Design review of a minibinder for an acyl-ACP thioesterase

A tyrosine marks one end of the site on this target, the acyl-ACP thioesterase from Symmachiella. It lies on a β-strand that the 75-residue binder pairs with, next to a short helical stretch. All structures and binding effects described here are inferred by computation, and none is observed experimentally.

Target sequence: MSKLAFDLEIYSYQIDFAQHVSNIVYIEWMEIGRLQLLKAMGMPLDKIAEQGFHPILVETQISYKKPFFLGEVVLGHVWVTELAKVSVWLEFSFADEQGETRATGRQRGLFVDSATSRPKRLTAEQMSVFERFRDG

Starting binder: SKTVWEKQLTDAVSARIELNDDLSLTVILVQKAYGVRLLVAIELGDDGNTYYVTFWVDDKPFPVEVSKDMKFDDQ

Predicted starting complex, target first:
Amino acid sequence: MSKLAFDLEIYSYQIDFAQHVSNIVYIEWMEIGRLQLLKAMGMPLDKIAEQGFHPILVETQISYKKPFFLGEVVLGHVWVTELAKVSVWLEFSFADEQGETRATGRQRGLFVDSATSRPKRLTAEQMSVFERFRDG
Amino acid sequence: SKTVWEKQLTDAVSARIELNDDLSLTVILVQKAYGVRLLVAIELGDDGNTYYVTFWVDDKPFPVEVSKDMKFDDQ
């Protein structure tokens, strides 16, 4: 399965006065998914940092359909949709227990050299690791 | 979908809002600087027709209202 599943819990501090999960939380949920994806690839952030480069985000999209409420289960998925030597598009879905998607996200990241801030090209080996999680 | 609002919020951050064919909302944030803290809140109002969207860039709010029945210029 090319999409990486990741578990999310709704906590009381994430709920606004109207008893909905705050939409601010979706940005945090996408960060969790990105970190889980990098870990699954064998490329955790500290390992990349030791090699002198790091990822940056240049675009975030959130498509909101229905809210989540306290006590509900959230099923998160993250995968790669577009891959180039210096950039990656990730997609996210957030669904309820019945599999209904309540929100989606897209993020574009670049890899940059930590010293120069210029784009850092991924090696062929690194690109093949991202390809394992490509869907669509 | 169609862009219904767009603004350069700061030198480093632009935002736009698209209304999809099913009347759901997509918000898009584009940034060209590191270390910028971005937040978005989206709420559909009690009338079921007005979205209330707030973007925050480093704690500065940018509130927007978007109606589902917003009329667009012809193509």

At the start, binder L25, V27, L29 and Q31, on its third strand, form backbone hydrogen bonds with target Y64, I62, T60 and V58, respectively. The binder's fourth strand rests against target N23, I24 and I27. Every swap is in the binder, and each mutant is compared with the parent sequence, meaning the best design so far.

Mutant 1. The binder bearing L29T, Y34M and W56L is predicted to engage the target less tightly than the parent sequence does. The threonine keeps the backbone pairing with target T60 and adds a hydrogen bond to that backbone. In the loop, methionine still meets target I56 but trades S117 for V112. Binder position 56 loses its faint touch on target I24, and binder T26 its hydrogen bond to target S63. The losses may outweigh the new bond, though no single swap can be blamed.

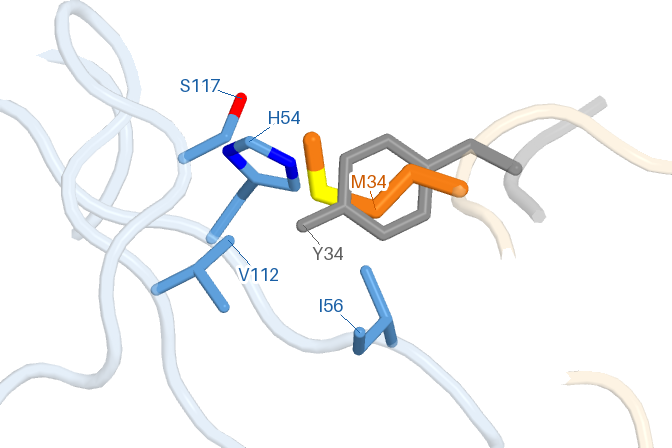
Y34M near target H54, I56, V112 and S117, with the old side chain gray, the new one orange and target residues blue. Throughout, dashed lines are the polar contacts of just the one model drawn; only those that persist from model to model count as bonds in the text.

Mutant 2. The predicted summary for L39W with A41Y is a large setback. Binder L39 lies against target I24 in the parent, while A41 has no lasting contact. The mutant cannot be placed reliably on the target, perhaps because two bulky rings crowd the fourth strand's face.

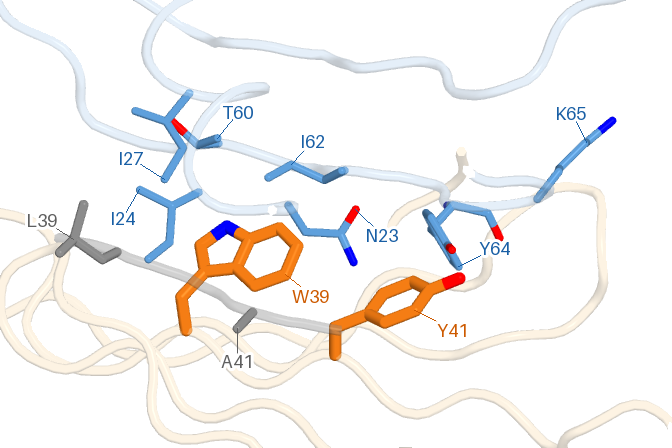
L39W and A41Y, overlaid on the parent's pose, near target N23, I24, I27 and I62.

Mutant 3. In this model, Q31L with I42V appears to leave the binder far worse at binding the target. Binder Q31 normally rests on target L57 and V58, and binder I42 contacts target N23 through both packing and a backbone hydrogen bond. No dependable complex emerges, so which change matters is unclear.

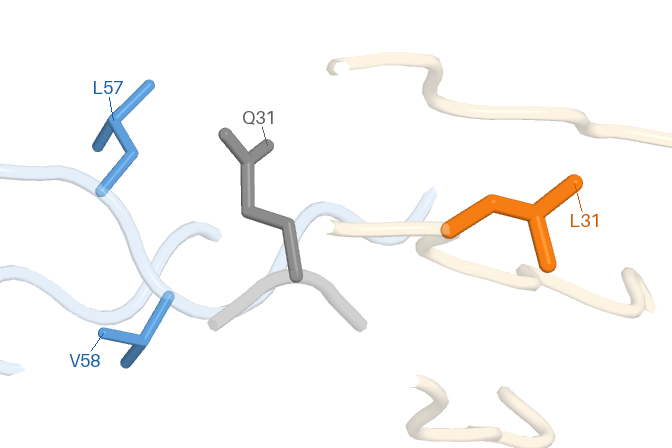
Q31L, overlaid on the parent's pose, beside target L57 and V58.

Mutant 4. With R16N, L39F and V40F, the binder is predicted to bind much less tightly. Binder R16 has no regular partner, but L39 and V40 cover target I24 and I27. The mutant's position is uncertain, and aromatic rings may again be too large for this patch.

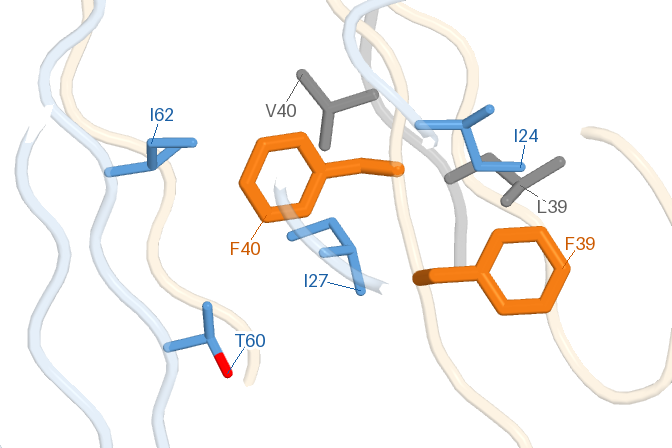
L39F and V40F near target I24, I27, T60 and I62.

Mutant 5. L25F, L38I and I42V together are predicted to reduce affinity. Binder F25, V27 and V42 all gain packing on target Y64, and binder I38 grazes target I27. V42 still touches target N23, but the backbone hydrogen bond there is gone. More contact with the tyrosine is evidently not enough by itself.

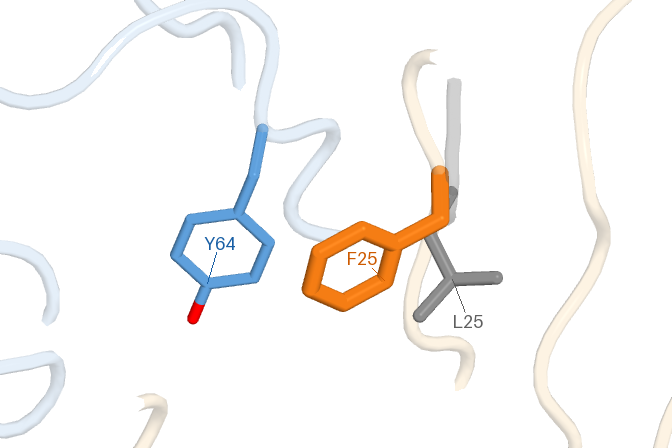
L25F beside target Y64.

Mutant 6. For the binder carrying V30K, the modelled association is favored over the parent sequence. Both valine and lysine lie against target E59, but lysine brings a positive charge to that acidic neighbor. This is a plausible reason for the gain, although no salt bridge is seen. Binder V40 also picks up target I62, while binder I42 stops packing on target N23. This mutant becomes the parent sequence.

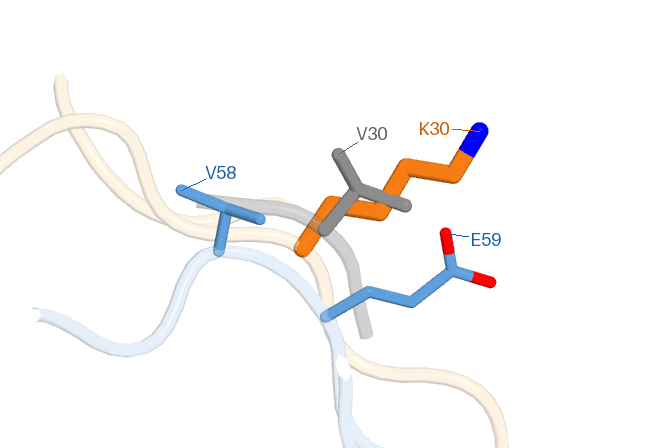
V30K beside target V58 and E59.

Mutant 7. The binder bearing L29S is expected to engage the target far less tightly than its parent. The leucine's only clear contact is its backbone bond to target T60, which serine could also make, yet no reliable complex forms in the model. The contacts do not explain this. Leucine's hydrophobic bulk may help hold the pairing strand in place.

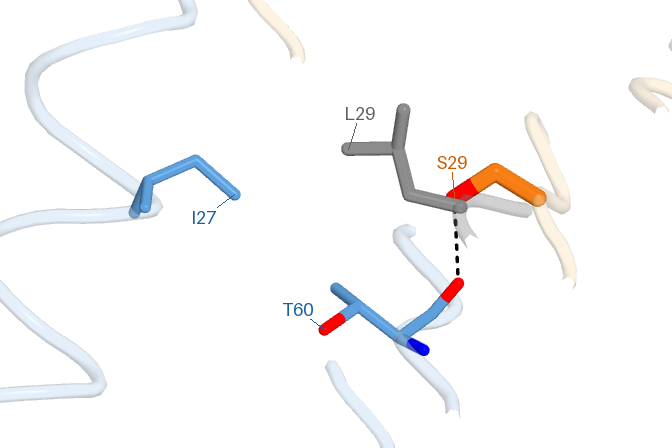
L29S near target I27 and T60.

Mutant 8. L39K, A41S and F72N add up to a predicted improvement. In the current parent, binder L39 sits against target F17, V25 and E28, whereas the lysine only brushes target I27. Binder position 41 goes from grazing target V25 to hydrogen bonding with target N23, a good match for a small hydroxyl. Binder V27 gains packing on target I62, and binder position 72 has no stable contact before or after. The credit cannot be divided, and all three swaps enter the parent sequence.

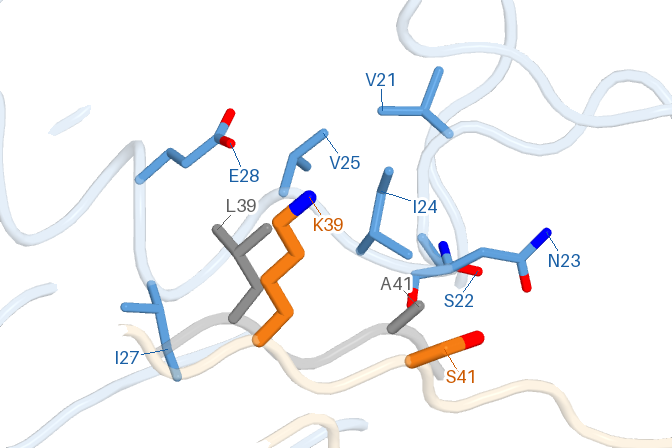
L39K and A41S near target N23, I24, V25, I27 and E28.

Mutant 9. L29T alone appears, in this model, to leave the binder far worse at binding. The backbone bond to target T60 survives, but the surroundings shift. Binder T26 loses its hydrogen bond to target S63 and leans on target Q61, while binder N20 bonds to S63 instead. Binder V27 and V40 both leave target I62. As with serine, a small polar side chain here seems to unsettle the interface.

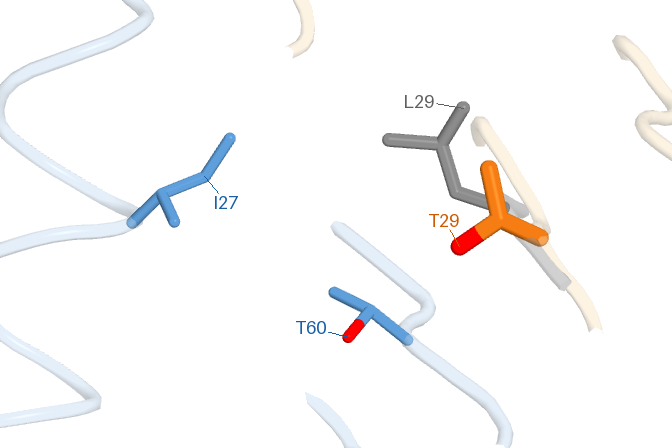
L29T near target I27 and T60.

Mutant 10. With L25V and T26E, the binder appears in the prediction to bind much less tightly. The valine keeps the backbone bond to target Y64 and adds packing on it. The glutamate, however, forfeits threonine's hydrogen bond to target S63 and only skims target residues 61 to 63. Binder V27 also slips off target I62. A short hydroxyl probably suits this spot better than a long acid.

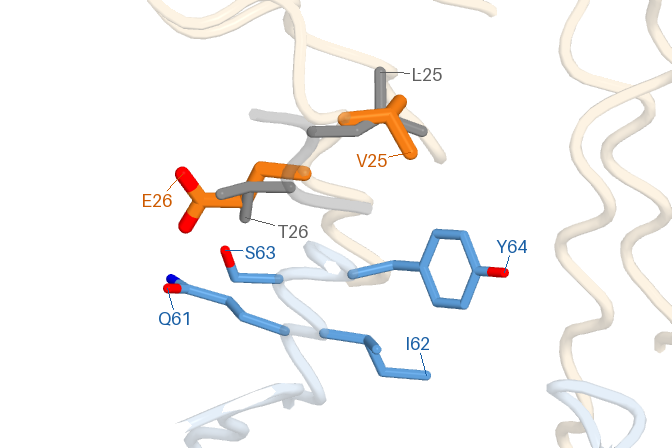
L25V and T26E along target Q61, I62, S63 and Y64.

Mutant 11. S41N with N72D is predicted to reduce affinity sharply, and the mutant has no trustworthy placement. Binder N72 has no lasting target contact, while S41 hydrogen bonds to target N23. Asparagine may be too large to take serine's place, though the added charge at 72 could also matter.

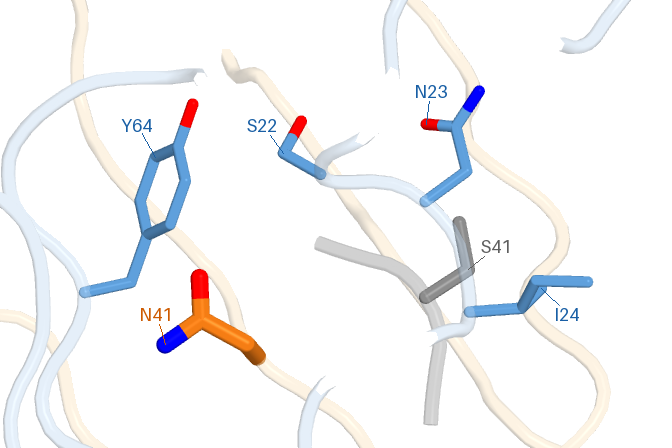
S41N, overlaid on the parent's pose, near target S22, N23, I24 and Y64.

Mutant 12. For the binder carrying L25F, K30E and K39E, the computed association is strongly disfavored. In the parent, these positions meet target Y64, E59 and, faintly, I27. The mutant's contacts cannot be read with confidence, but K30E would set an acid beside target E59, so repulsion is a likely contributor.

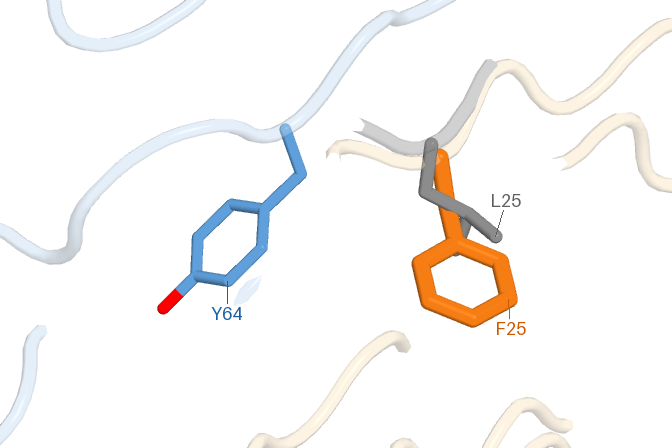
L25F next to target Y64.

Mutant 13. The binder bearing Q31A, Y34L and E43Q is predicted to engage the target far less tightly, with no well-defined complex. E43Q removes a negative charge near target D16, which should help in principle. The other swaps shrink side chains that cover target I56, L57 and V58, and that may cost more.

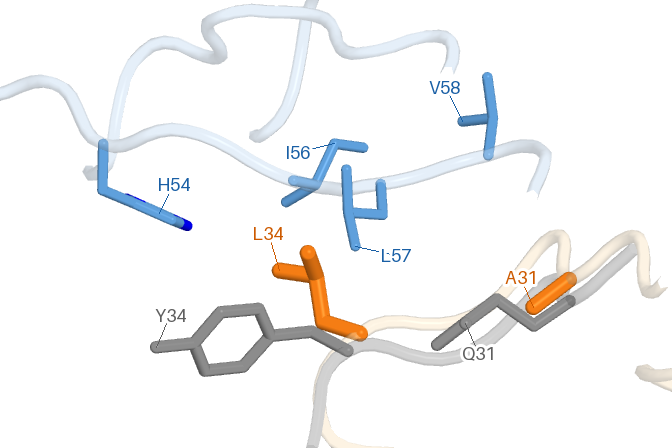
Q31A and Y34L near target H54, I56, L57 and V58.

Mutant 14. The modelled verdict on L25Y, I28L and L38K is a large setback. In the parent, binder L25 pairs with target Y64, binder I28 lies across target E59 and Q61, and binder L38 grazes target I27. The mutant's placement is unresolved. Losing strand-favoring isoleucine, adding a ring or putting a charge near a hydrophobic patch could each contribute.

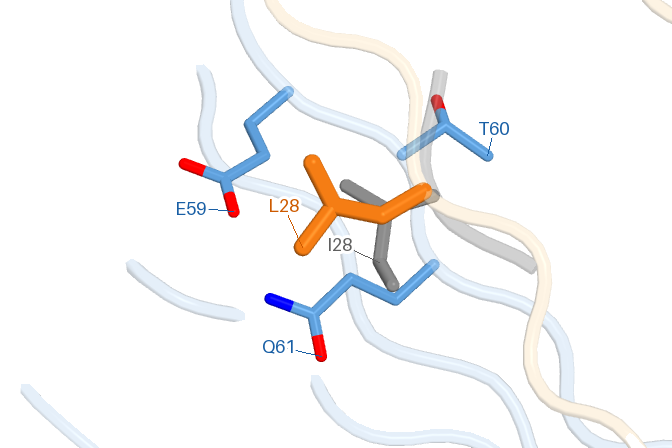
I28L beside target E59, T60 and Q61.

Mutant 15. S24D, L29F and Q31E appear in this model to leave the binder far worse at binding, without a credible pose. Binder S24 only brushes target Y64 and K65, but L29 and Q31 belong to the strand pairing at target T60 and V58. Phenylalanine may be too bulky, and glutamate may be unwelcome against the nonpolar target L57 and V58.

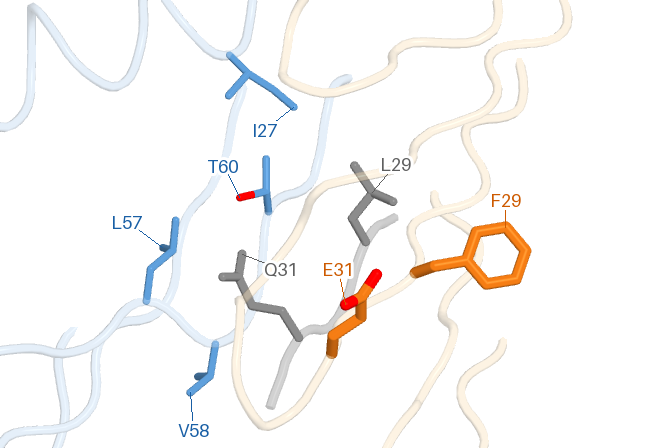
L29F and Q31E, overlaid on the parent's pose, near target I27, L57, V58 and T60.

Mutant 16. With L25V and I42F, the binder is predicted to bind more tightly. The valine again keeps its backbone bond and packs on target Y64. Where binder I42 reaches only Y64, phenylalanine spans target Y26, I62 and Y64, although binder V40 loses I62. The ring plausibly suits this aromatic, hydrophobic cluster, but neither swap is tested alone. Both are kept, and the presence of L25V here points to T26E as the likelier problem in mutant 10.

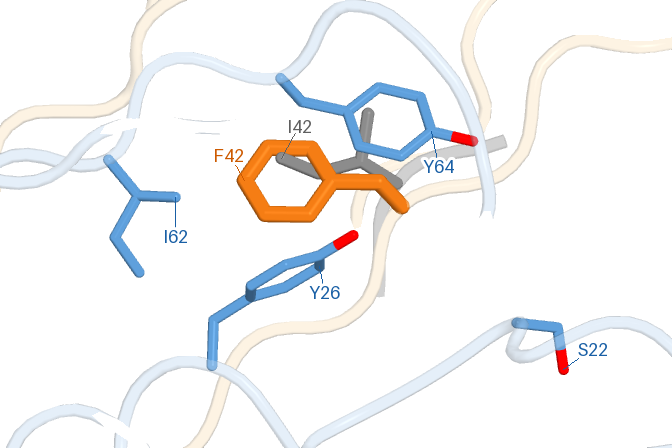
I42F among target S22, Y26, I62 and Y64.

Mutant 16 is the best design overall, combining L25V, V30K, L39K, A41S, I42F and F72N. It is predicted to bind far better than the start, with a confidently modelled interface. In that complex, binder K39 and S41 both rest on target I24, and the serine's hydrogen bond to target N23 is no longer evident.

Final binder: SKTVWEKQLTDAVSARIELNDDLSVTVILKQKAYGVRLKVSFELGDDGNTYYVTFWVDDKPFPVEVSKDMKNDDQ

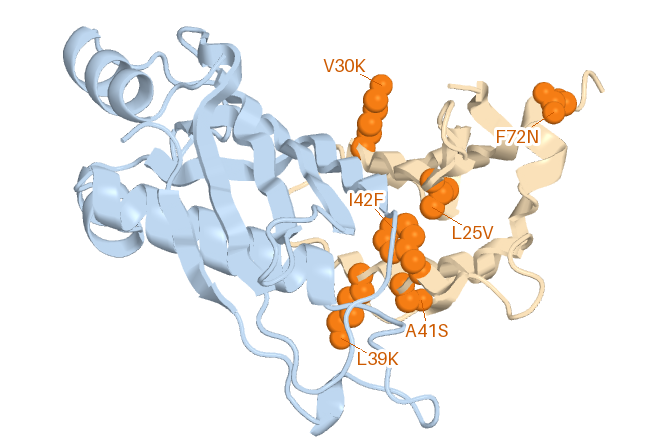
The final complex, with the target pale blue, the binder pale orange and side chains that differ from the start as orange spheres.

The predictions favor a binder that pairs its backbone with target V58, T60, I62 and Y64. Along the binder's pairing strand, they favor valine at 25 and 27, threonine at 26 for target S63, leucine at 29 and lysine at 30 beside target E59. Binder I28, Q31 and Y34 are worth retaining, though they are only varied alongside other swaps. On the fourth strand, the preferred combination is lysine at 39, valine at 40, a small serine at 41 and phenylalanine at 42 for target Y26, I62 and Y64. The clearest thing to avoid is a small polar residue at binder position 29. Evidence from combined swaps also argues against rings at binder positions 25 and 39 to 41, and against acids at 26, 30 and 31.